The target was an RloB domain-containing protein.

Target sequence: MSDLALPDRAHVLFVCEGTFEQYLVETLLNENRLIVASDAVIGVTRTRSAAQIQEQYLNYDYDWPLVILRVLDSRRENFALGRLYRERYPVFNFYTHPEIEMLIIVCEDCFADYSKHHKSSMKPSEYCMQKLKFGDVKSRTFLESYWTAESLVQAIRSYAALARIPKGEFSLADLLK

Starting minibinder sequence: QNEEDLPPEKQAEIAILRELIAIARKEYRELIDKISEKSQEEAKKSHIRYTKYLGNRIDEVFR

Co-folded model of the target and the binder:
């Protein structure tokens, strides 16, 4: 079990892999469901390039430490701050494997069906489309129509309970109050 | 997280709402493969709308 240790007082930058991840973070911040308070957050961005993050956010003197929280659906994404930034700006990664759409599958009580019968032949996004008959689940229109704060929280917690999370890795459940 | 601190009648209300959501999910899964593609679109919209309504009711109990 990973041990998440954030500073008592910090600025927070969320770096989200895509639209779903950004929507999730924004929704949970607005509803005060994360261990990070909204007033600590300097941004929620989909800018994934370390160089762009450095240029846009990391060339200022902040009055509190700044931590970077990355919300990801892949363990293989390359993100490396330059040497001068790495020592100043801790980075924590929060995964939903193999795709963020696992949260929809869990929400629909389909984790067992997917894992036992379909994971070798289709991605979670394909399962949502083909088996659940949900259309474009990554669009903001779908996300706004589908999720409540409560359903997101329950899906995140259920995913963490059902998935085998590797030692030393964080899931989104580690960000929940 | 704070559910255990709620009055018993609110805890019971949340349990009922969760059961209704579980029933709706099961019914959707059993129905969706048996109807036409046109009807699938309406069934999907109805399912999403109803389960979201029930989820919002749970959120209201915690407020």
């Amino acid at each position: 079990m990973s041990d998440l240790a954030l500073p008592d007082r910090a600025h927070v930058l969320f770096v989200c892999e895509g639209t779903f991840e950004q929507y999730l973070v924004e929704t949970l911040l607005n509803e005060n469901r994360l261990i990070v308070a909204s007033d600590a957050v300097i941004g929620v961005t989909r800018t994934r390039s370390a160089a762009q993050i450095q240029e846009q956010y990391l060339n200022y003197d902040y009055d509190w430490p700044l931590v970077i929280l990355r919300v990801l659906d892949s363990r293989r994404e390359n993100f490396a701050l330059g040497r001068l930034y790495r020592e100043r700006y801790p980075v924590f990664n929060f995964y939903t494997h193999p795709e963020i759409e696992m949260l929809i599958i869990v929400c629909e009580d389909c984790f067992a069906d997917y894992s036992k019968h379909h994971k070798s032949s289709m991605k979670p996004s394909e399962y949502c489309m083909q088996k659940l008959k949900f259309g474009d689940v990554k669009s903001r229109t779908f996300l706004e129509s589908y999720w409540t704060a409560e359903s997101l929280v329950q899906a995140i917690r259920s995913y963490a309970a059902l998935a085998r999370i590797p030692k030393g890795e964080f899931s989104l459940a580690d960000l929940l109050k | 997280q704070n559910e255990e601190d709620l009055p018993p009648e609110k805890q019971a209300e949340i349990a009922i709402l969760r059961e209704l959501i579980a029933i709706a999910r099961k019914e959707y899964r059993e129905l969706i493969d048996k109807i036409s593609e046109k009807s699938q679109e309406e069934a999907k919209k109805s399912h999403i709308r109803y389960t979201k309504y029930l989820g919002n009711r749970i959120d209201e109990v915690f407020r």

All structures and binding outcomes described here were computed, not measured in experiments.

## Round 1: E19R

E19R, in the binder's first helix, was expected to help greatly and was kept. Neither glutamate nor arginine made a lasting contact with the target here, so the contacts did not explain the gain from this charge reversal.

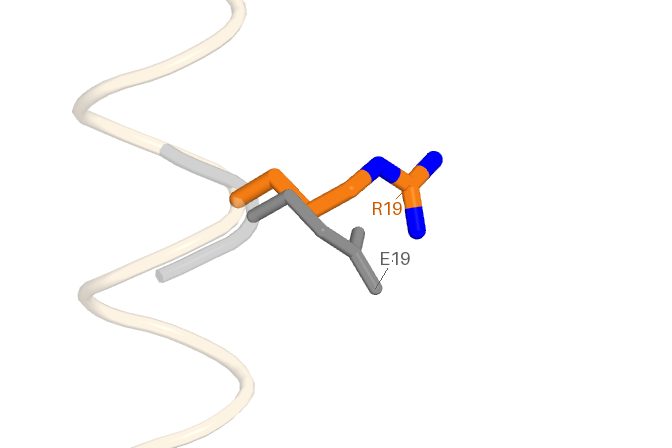
E19R, with the old side chain gray and the new one orange; target residues, blue in other close-ups, are too distant to be drawn. In every panel, a dashed line is a polar contact in that particular model; some don't hold up in repeat predictions, and the text doesn't count them.

## Round 2: H47Y

H47Y, in the second helix, was also expected to help greatly, and joined E19R in the best design so far. Like histidine, tyrosine hydrogen-bonded to target E108 and rested against E108 and F134. Its larger ring may have fitted this patch better. Elsewhere, binder R29 gained a salt bridge to target E108.

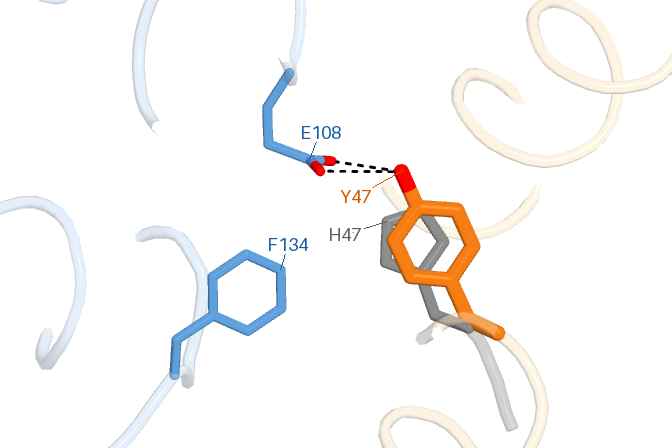
H47Y beside target E108 and F134.

## Round 3: R18T

R18T was expected to hurt badly and was dropped. Arginine had reached from the first helix to form a salt bridge with target E150. The short, neutral threonine found no partner, and binder D59 now sat near E150, suggesting that an attraction had given way to repulsion.

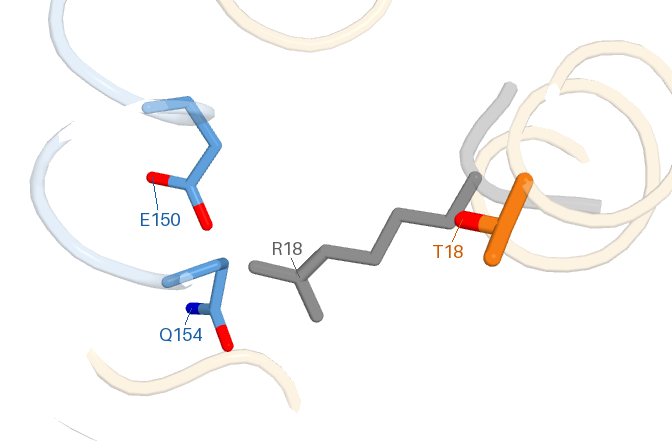
R18T with target E150 and Q154.

## Round 4: R18I

Isoleucine at the same position, R18I, was likewise expected to hurt badly and was discarded. The salt bridge to target E150 vanished again. A hydrophobic side chain was apparently no better a substitute for the positive charge than a small polar one.

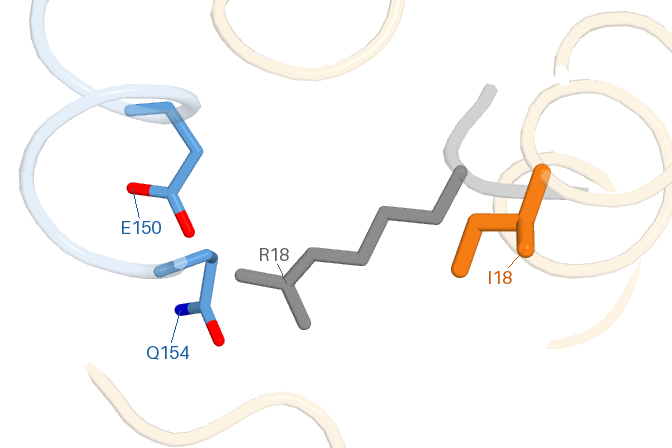
R18I with target E150 and Q154.

## Round 5: Y28M/R29K/Q40K

Together, Y28M/R29K/Q40K were expected to hurt severely, and none was kept. Binder Y28 had hydrogen-bonded to the backbone of target L132 and leaned on F134. Binder R29 had paired with target E108 and touched C110, while binder Q40 lay against target K133. The variant could not be placed reliably on the target, and no single mutation could be blamed.

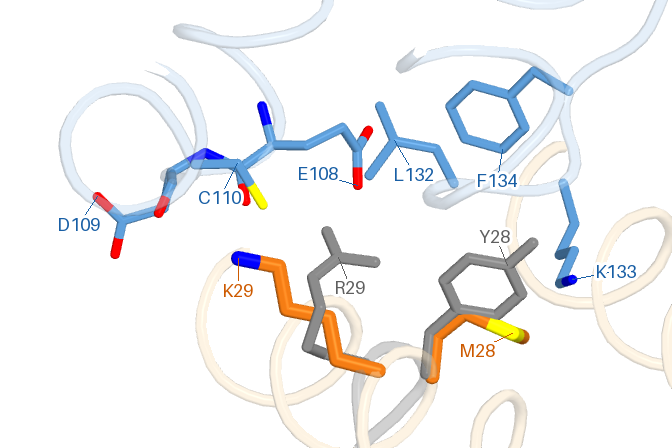
R29K and Y28M, laid onto the earlier design's pose, with target E108, C110, L132 and F134.

## Round 6: D59E

D59E, late in the second helix, was expected to hurt and was rejected. Glutamate preserved the hydrogen bonds to the backbone of target A149 and E150 and added one to T148, but lost the salt bridge to target R33. Binder F62 also lost its hold on that arginine. The extra methylene may have fitted poorly despite the unchanged charge.

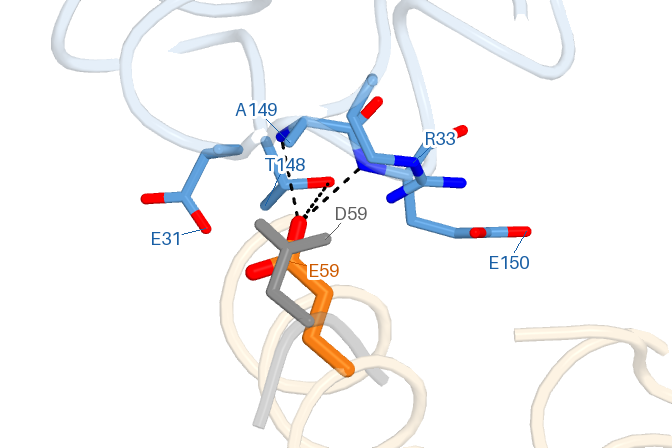
D59E among target E31, R33, T148, A149 and E150.

## Round 7: I58N

The neighbouring mutation I58N was expected to hurt greatly, so isoleucine stayed. Both side chains lay against target E150, but with asparagine, binder D59 and F62 lost their contacts with target R33. Asparagine is more polar and less suited to helices, and may have unsettled this end of the binder.

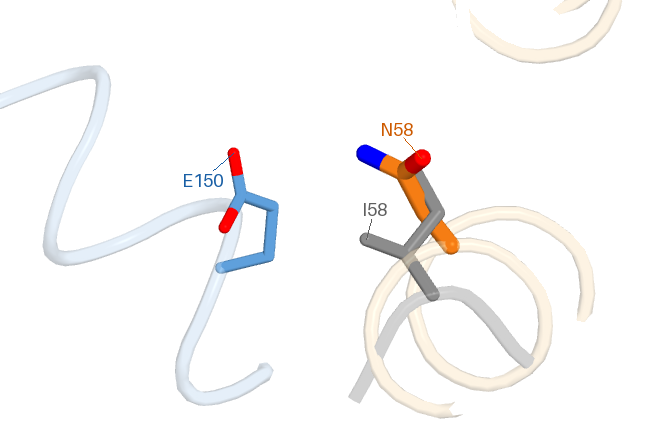
I58N against target E150.

## Round 8: F62R

F62R was expected to make little difference and was not adopted. At the end of the second helix, arginine rested on target R33 as phenylalanine had. This brought two positive charges together, and binder D59 lost its salt bridge to target R33, which suggested that the bridge was dispensable.

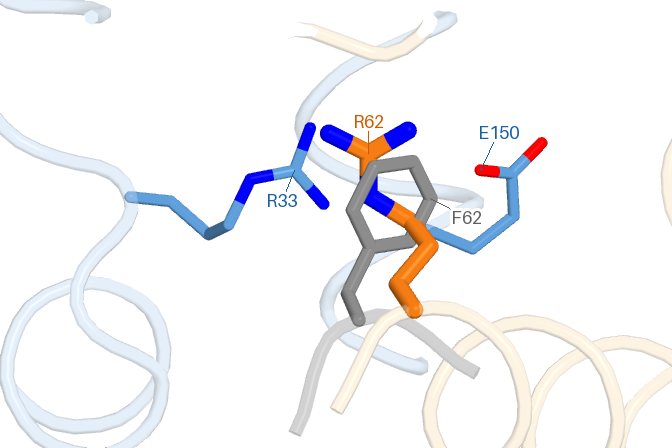
F62R with target R33 and E150.

## Round 9: D33N/E42D/K44A

D33N/E42D/K44A was expected neither to help nor to hurt, and the best design so far stood. Binder position 33 only grazed the target before and after, and position 42 had no lasting contact. Alanine gave up most of binder K44's packing against target F134, with no evident net cost in this combination.

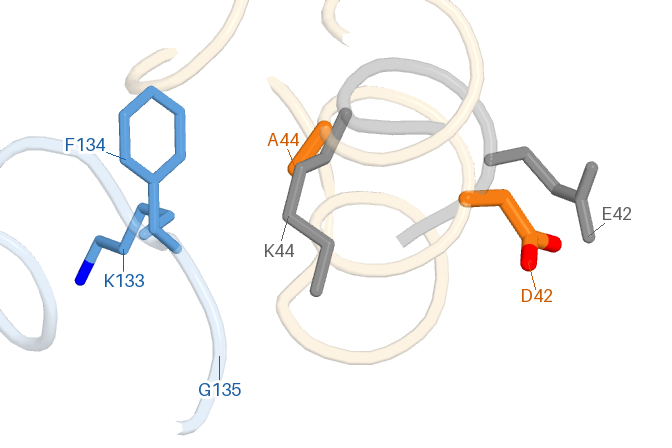
K44A and E42D with target K133, F134 and G135.

## Round 10: L20Q/D33N/K44A

Little change was expected from L20Q/D33N/K44A, which was also set aside. Position 20, in the first helix, had no stable target contact with either side chain. Binder N33 again just brushed target K133, and A44 skimmed target K133 and F134, further suggesting that binder K44 contributed little.

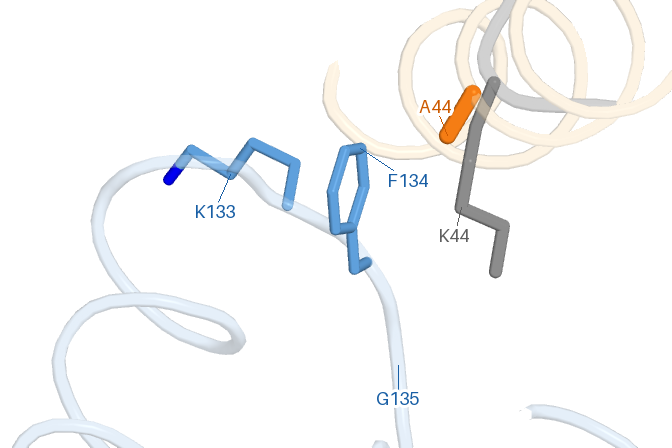
K44A near target K133, F134 and G135.

## Round 11: Y47F

Y47F was expected to leave binding about the same, and tyrosine was retained. Removing the hydroxyl cost the hydrogen bond to target E108, while the ring still sat against E108 and F134. The earlier gain over histidine therefore probably owed more to the six-membered ring than to hydrogen bonding.

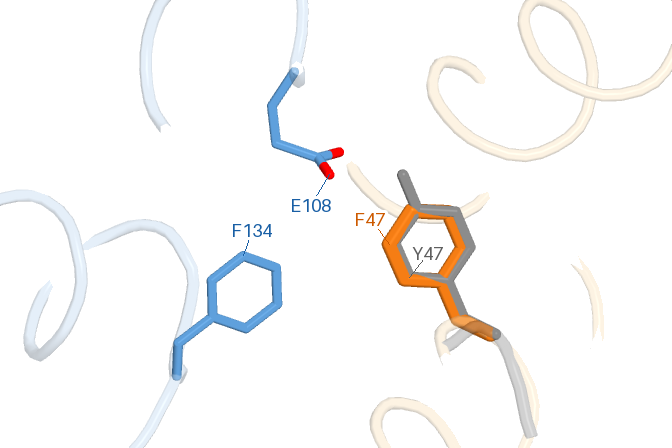
Y47F beside target E108 and F134.

## Round 12: R29F

R29F was expected to hurt severely and was discarded. This first-helix arginine had formed a salt bridge with target E108 and touched C110; with phenylalanine, no trustworthy complex emerged. An uncharged ring plausibly suited this acidic patch poorly.

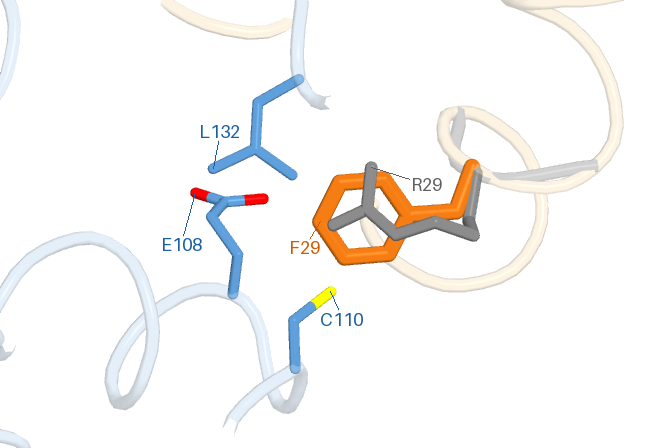
R29F, laid onto the earlier design's pose, with target E108, C110 and L132.

## Round 13: R18N/G55I/I58V

The combination R18N/G55I/I58V was expected to hurt greatly and went no further. Binder I55 reached target S151 from the second helix, but N18 and V58 both lost their predecessors' contacts with target E150. The result matched earlier replacements of binder R18, although the three effects could not be separated.

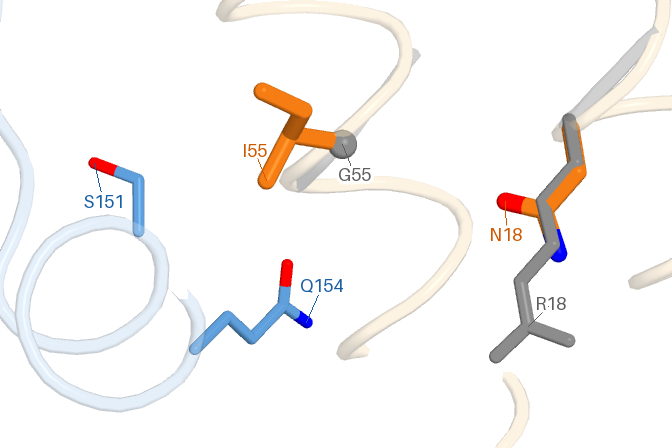
G55I and R18N with target S151 and Q154, the old binder laid onto the new pose.

## Round 14: Y28W

Y28W was expected to have little effect and was not kept. Tryptophan lost tyrosine's hydrogen bond to the backbone of target L132 and its packing on F134, making only glancing contacts. Binder R25, Q40 and Y47 also lost contacts, perhaps partly offset by a new hydrogen bond from binder K44 to the backbone of target K133.

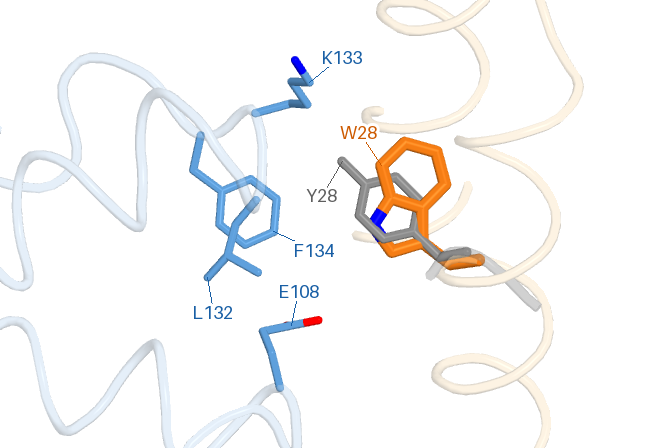
Y28W with target E108, L132, K133 and F134.

## Round 15: R18H/D59Y/R63L

R18H/D59Y/R63L was expected to hurt badly and was rejected. It removed the salt bridges from binder R18, D59 and R63 to target E150, R33 and E31, respectively. Binder Y59 lay against target E150 without aspartate's hydrogen bonds to the backbone. These polar losses were a likely cause, though their individual shares were unknown.

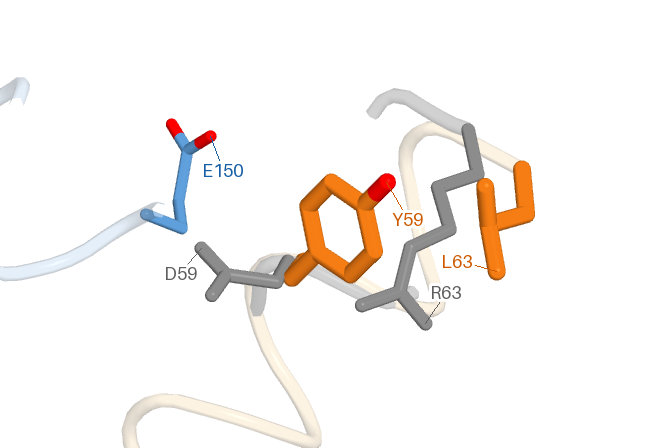
D59Y and R63L with target E150, the old binder laid onto the new pose.

## Round 16: D33W

In the first helix, D33W was expected to hurt and was dropped. Tryptophan pressed against target K131 and K133, which aspartate had only grazed, while binder R29 and D59 lost their salt bridges. Each bridge had been lost harmlessly before, so the contacts offered no clear explanation.

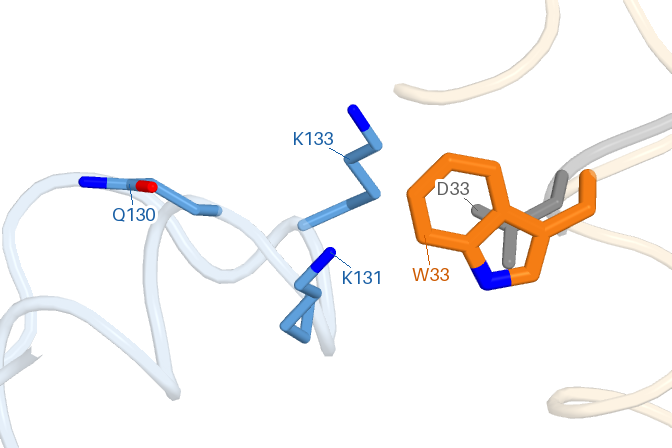
D33W with target Q130, K131 and K133.

## Round 17: R18L

R18L was expected to hurt greatly, and arginine remained. Leucine made no lasting target contact, and binder I58 also slipped off target E150. Since leucine favors helices, the recurring problem at position 18 was probably the missing charge and reach, more than helix stability.

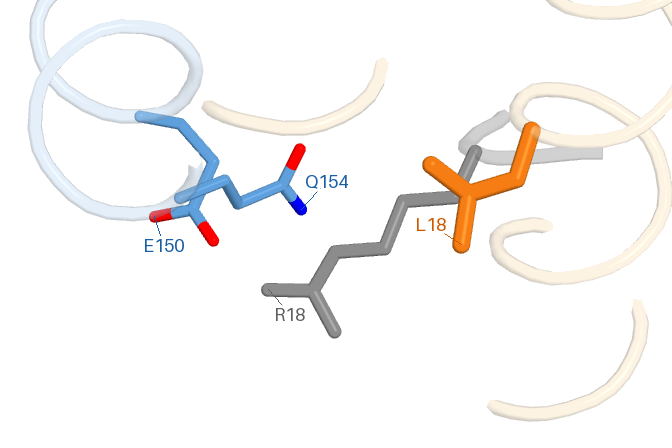
R18L with target E150 and Q154.

## Round 18: L31N/D33N/F62R

L31N/D33N/F62R was expected to help, and all three mutations entered the best design so far. Binder N33 now hydrogen-bonded to target K133 and the backbone of K131, and binder R29 switched its salt bridge from target E108 to D109. Binder position 31 had no lasting target contact before or after, while R62 rested on target R33.

The new hydrogen bonds may have contributed, but no mutation could take sole credit. D33N had appeared in neutral combinations, F62R alone had changed little, and L31N was never tried separately.

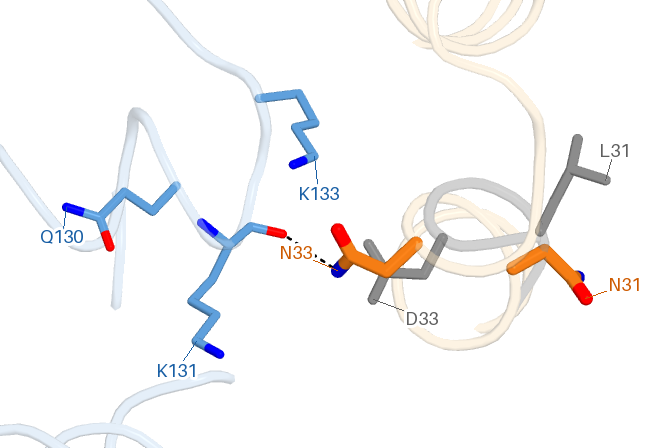
D33N and L31N with target Q130, K131 and K133.

## Round 19: R25L

R25L was expected to hurt severely and was discarded. From the first helix, arginine had lain against target C107, hydrogen-bonded to its backbone and formed a salt bridge with E108. Leucine could supply neither polar interaction, which may explain why the variant had no dependable placement on the target.

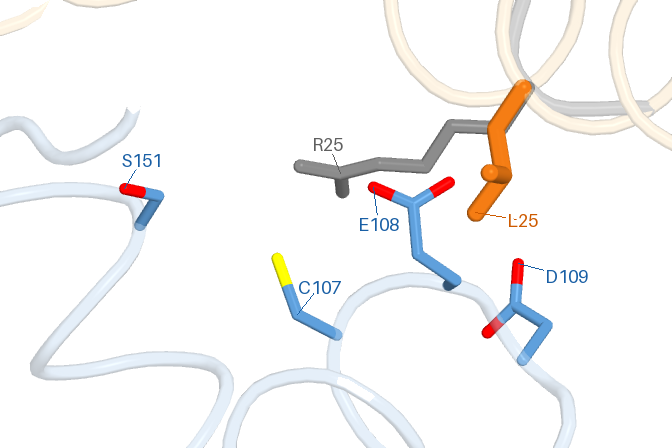
R25L, laid onto the earlier design's pose, with target C107, E108, D109 and S151.

## The resulting design and what the predictions favored

The best design overall carried E19R/L31N/D33N/H47Y/F62R and was predicted to bind far better than the start, with a confidently modelled interface.

Final sequence: QNEEDLPPEKQAEIAILRRLIAIARKEYRENINKISEKSQEEAKKSYIRYTKYLGNRIDEVRR

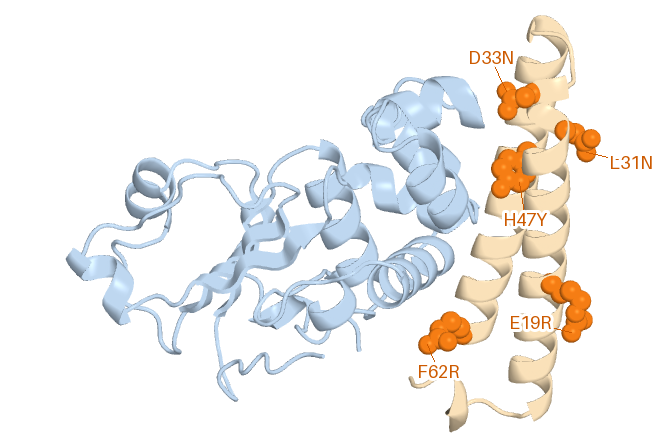
The final complex, with the target pale blue, the binder pale orange and the side chains that differ from the start as orange spheres.

The predictions favored arginines along the binder's first helix facing the target's acidic residues: R18 toward target E150, and R25 and R29 toward target C107 to C110. Every variant that replaced one was expected to hurt greatly. Arginine was also strongly preferred to glutamate at binder position 19, though no contact explained why.

In the second helix, the predictions favored tyrosine or phenylalanine at position 47 against target E108 and F134, isoleucine at 58 against target E150, and aspartate at 59 toward the backbone of target A149 and E150. Binder position 28 accepted tyrosine or tryptophan, and positions 44 and 62 appeared tolerant. Binder N33 and R63 made polar contacts whose separate worth remained untested. The changes to avoid were uncharged replacements at binder positions 18, 25 and 29, asparagine at 58, a longer acid at 59 and a bulky tryptophan at 33.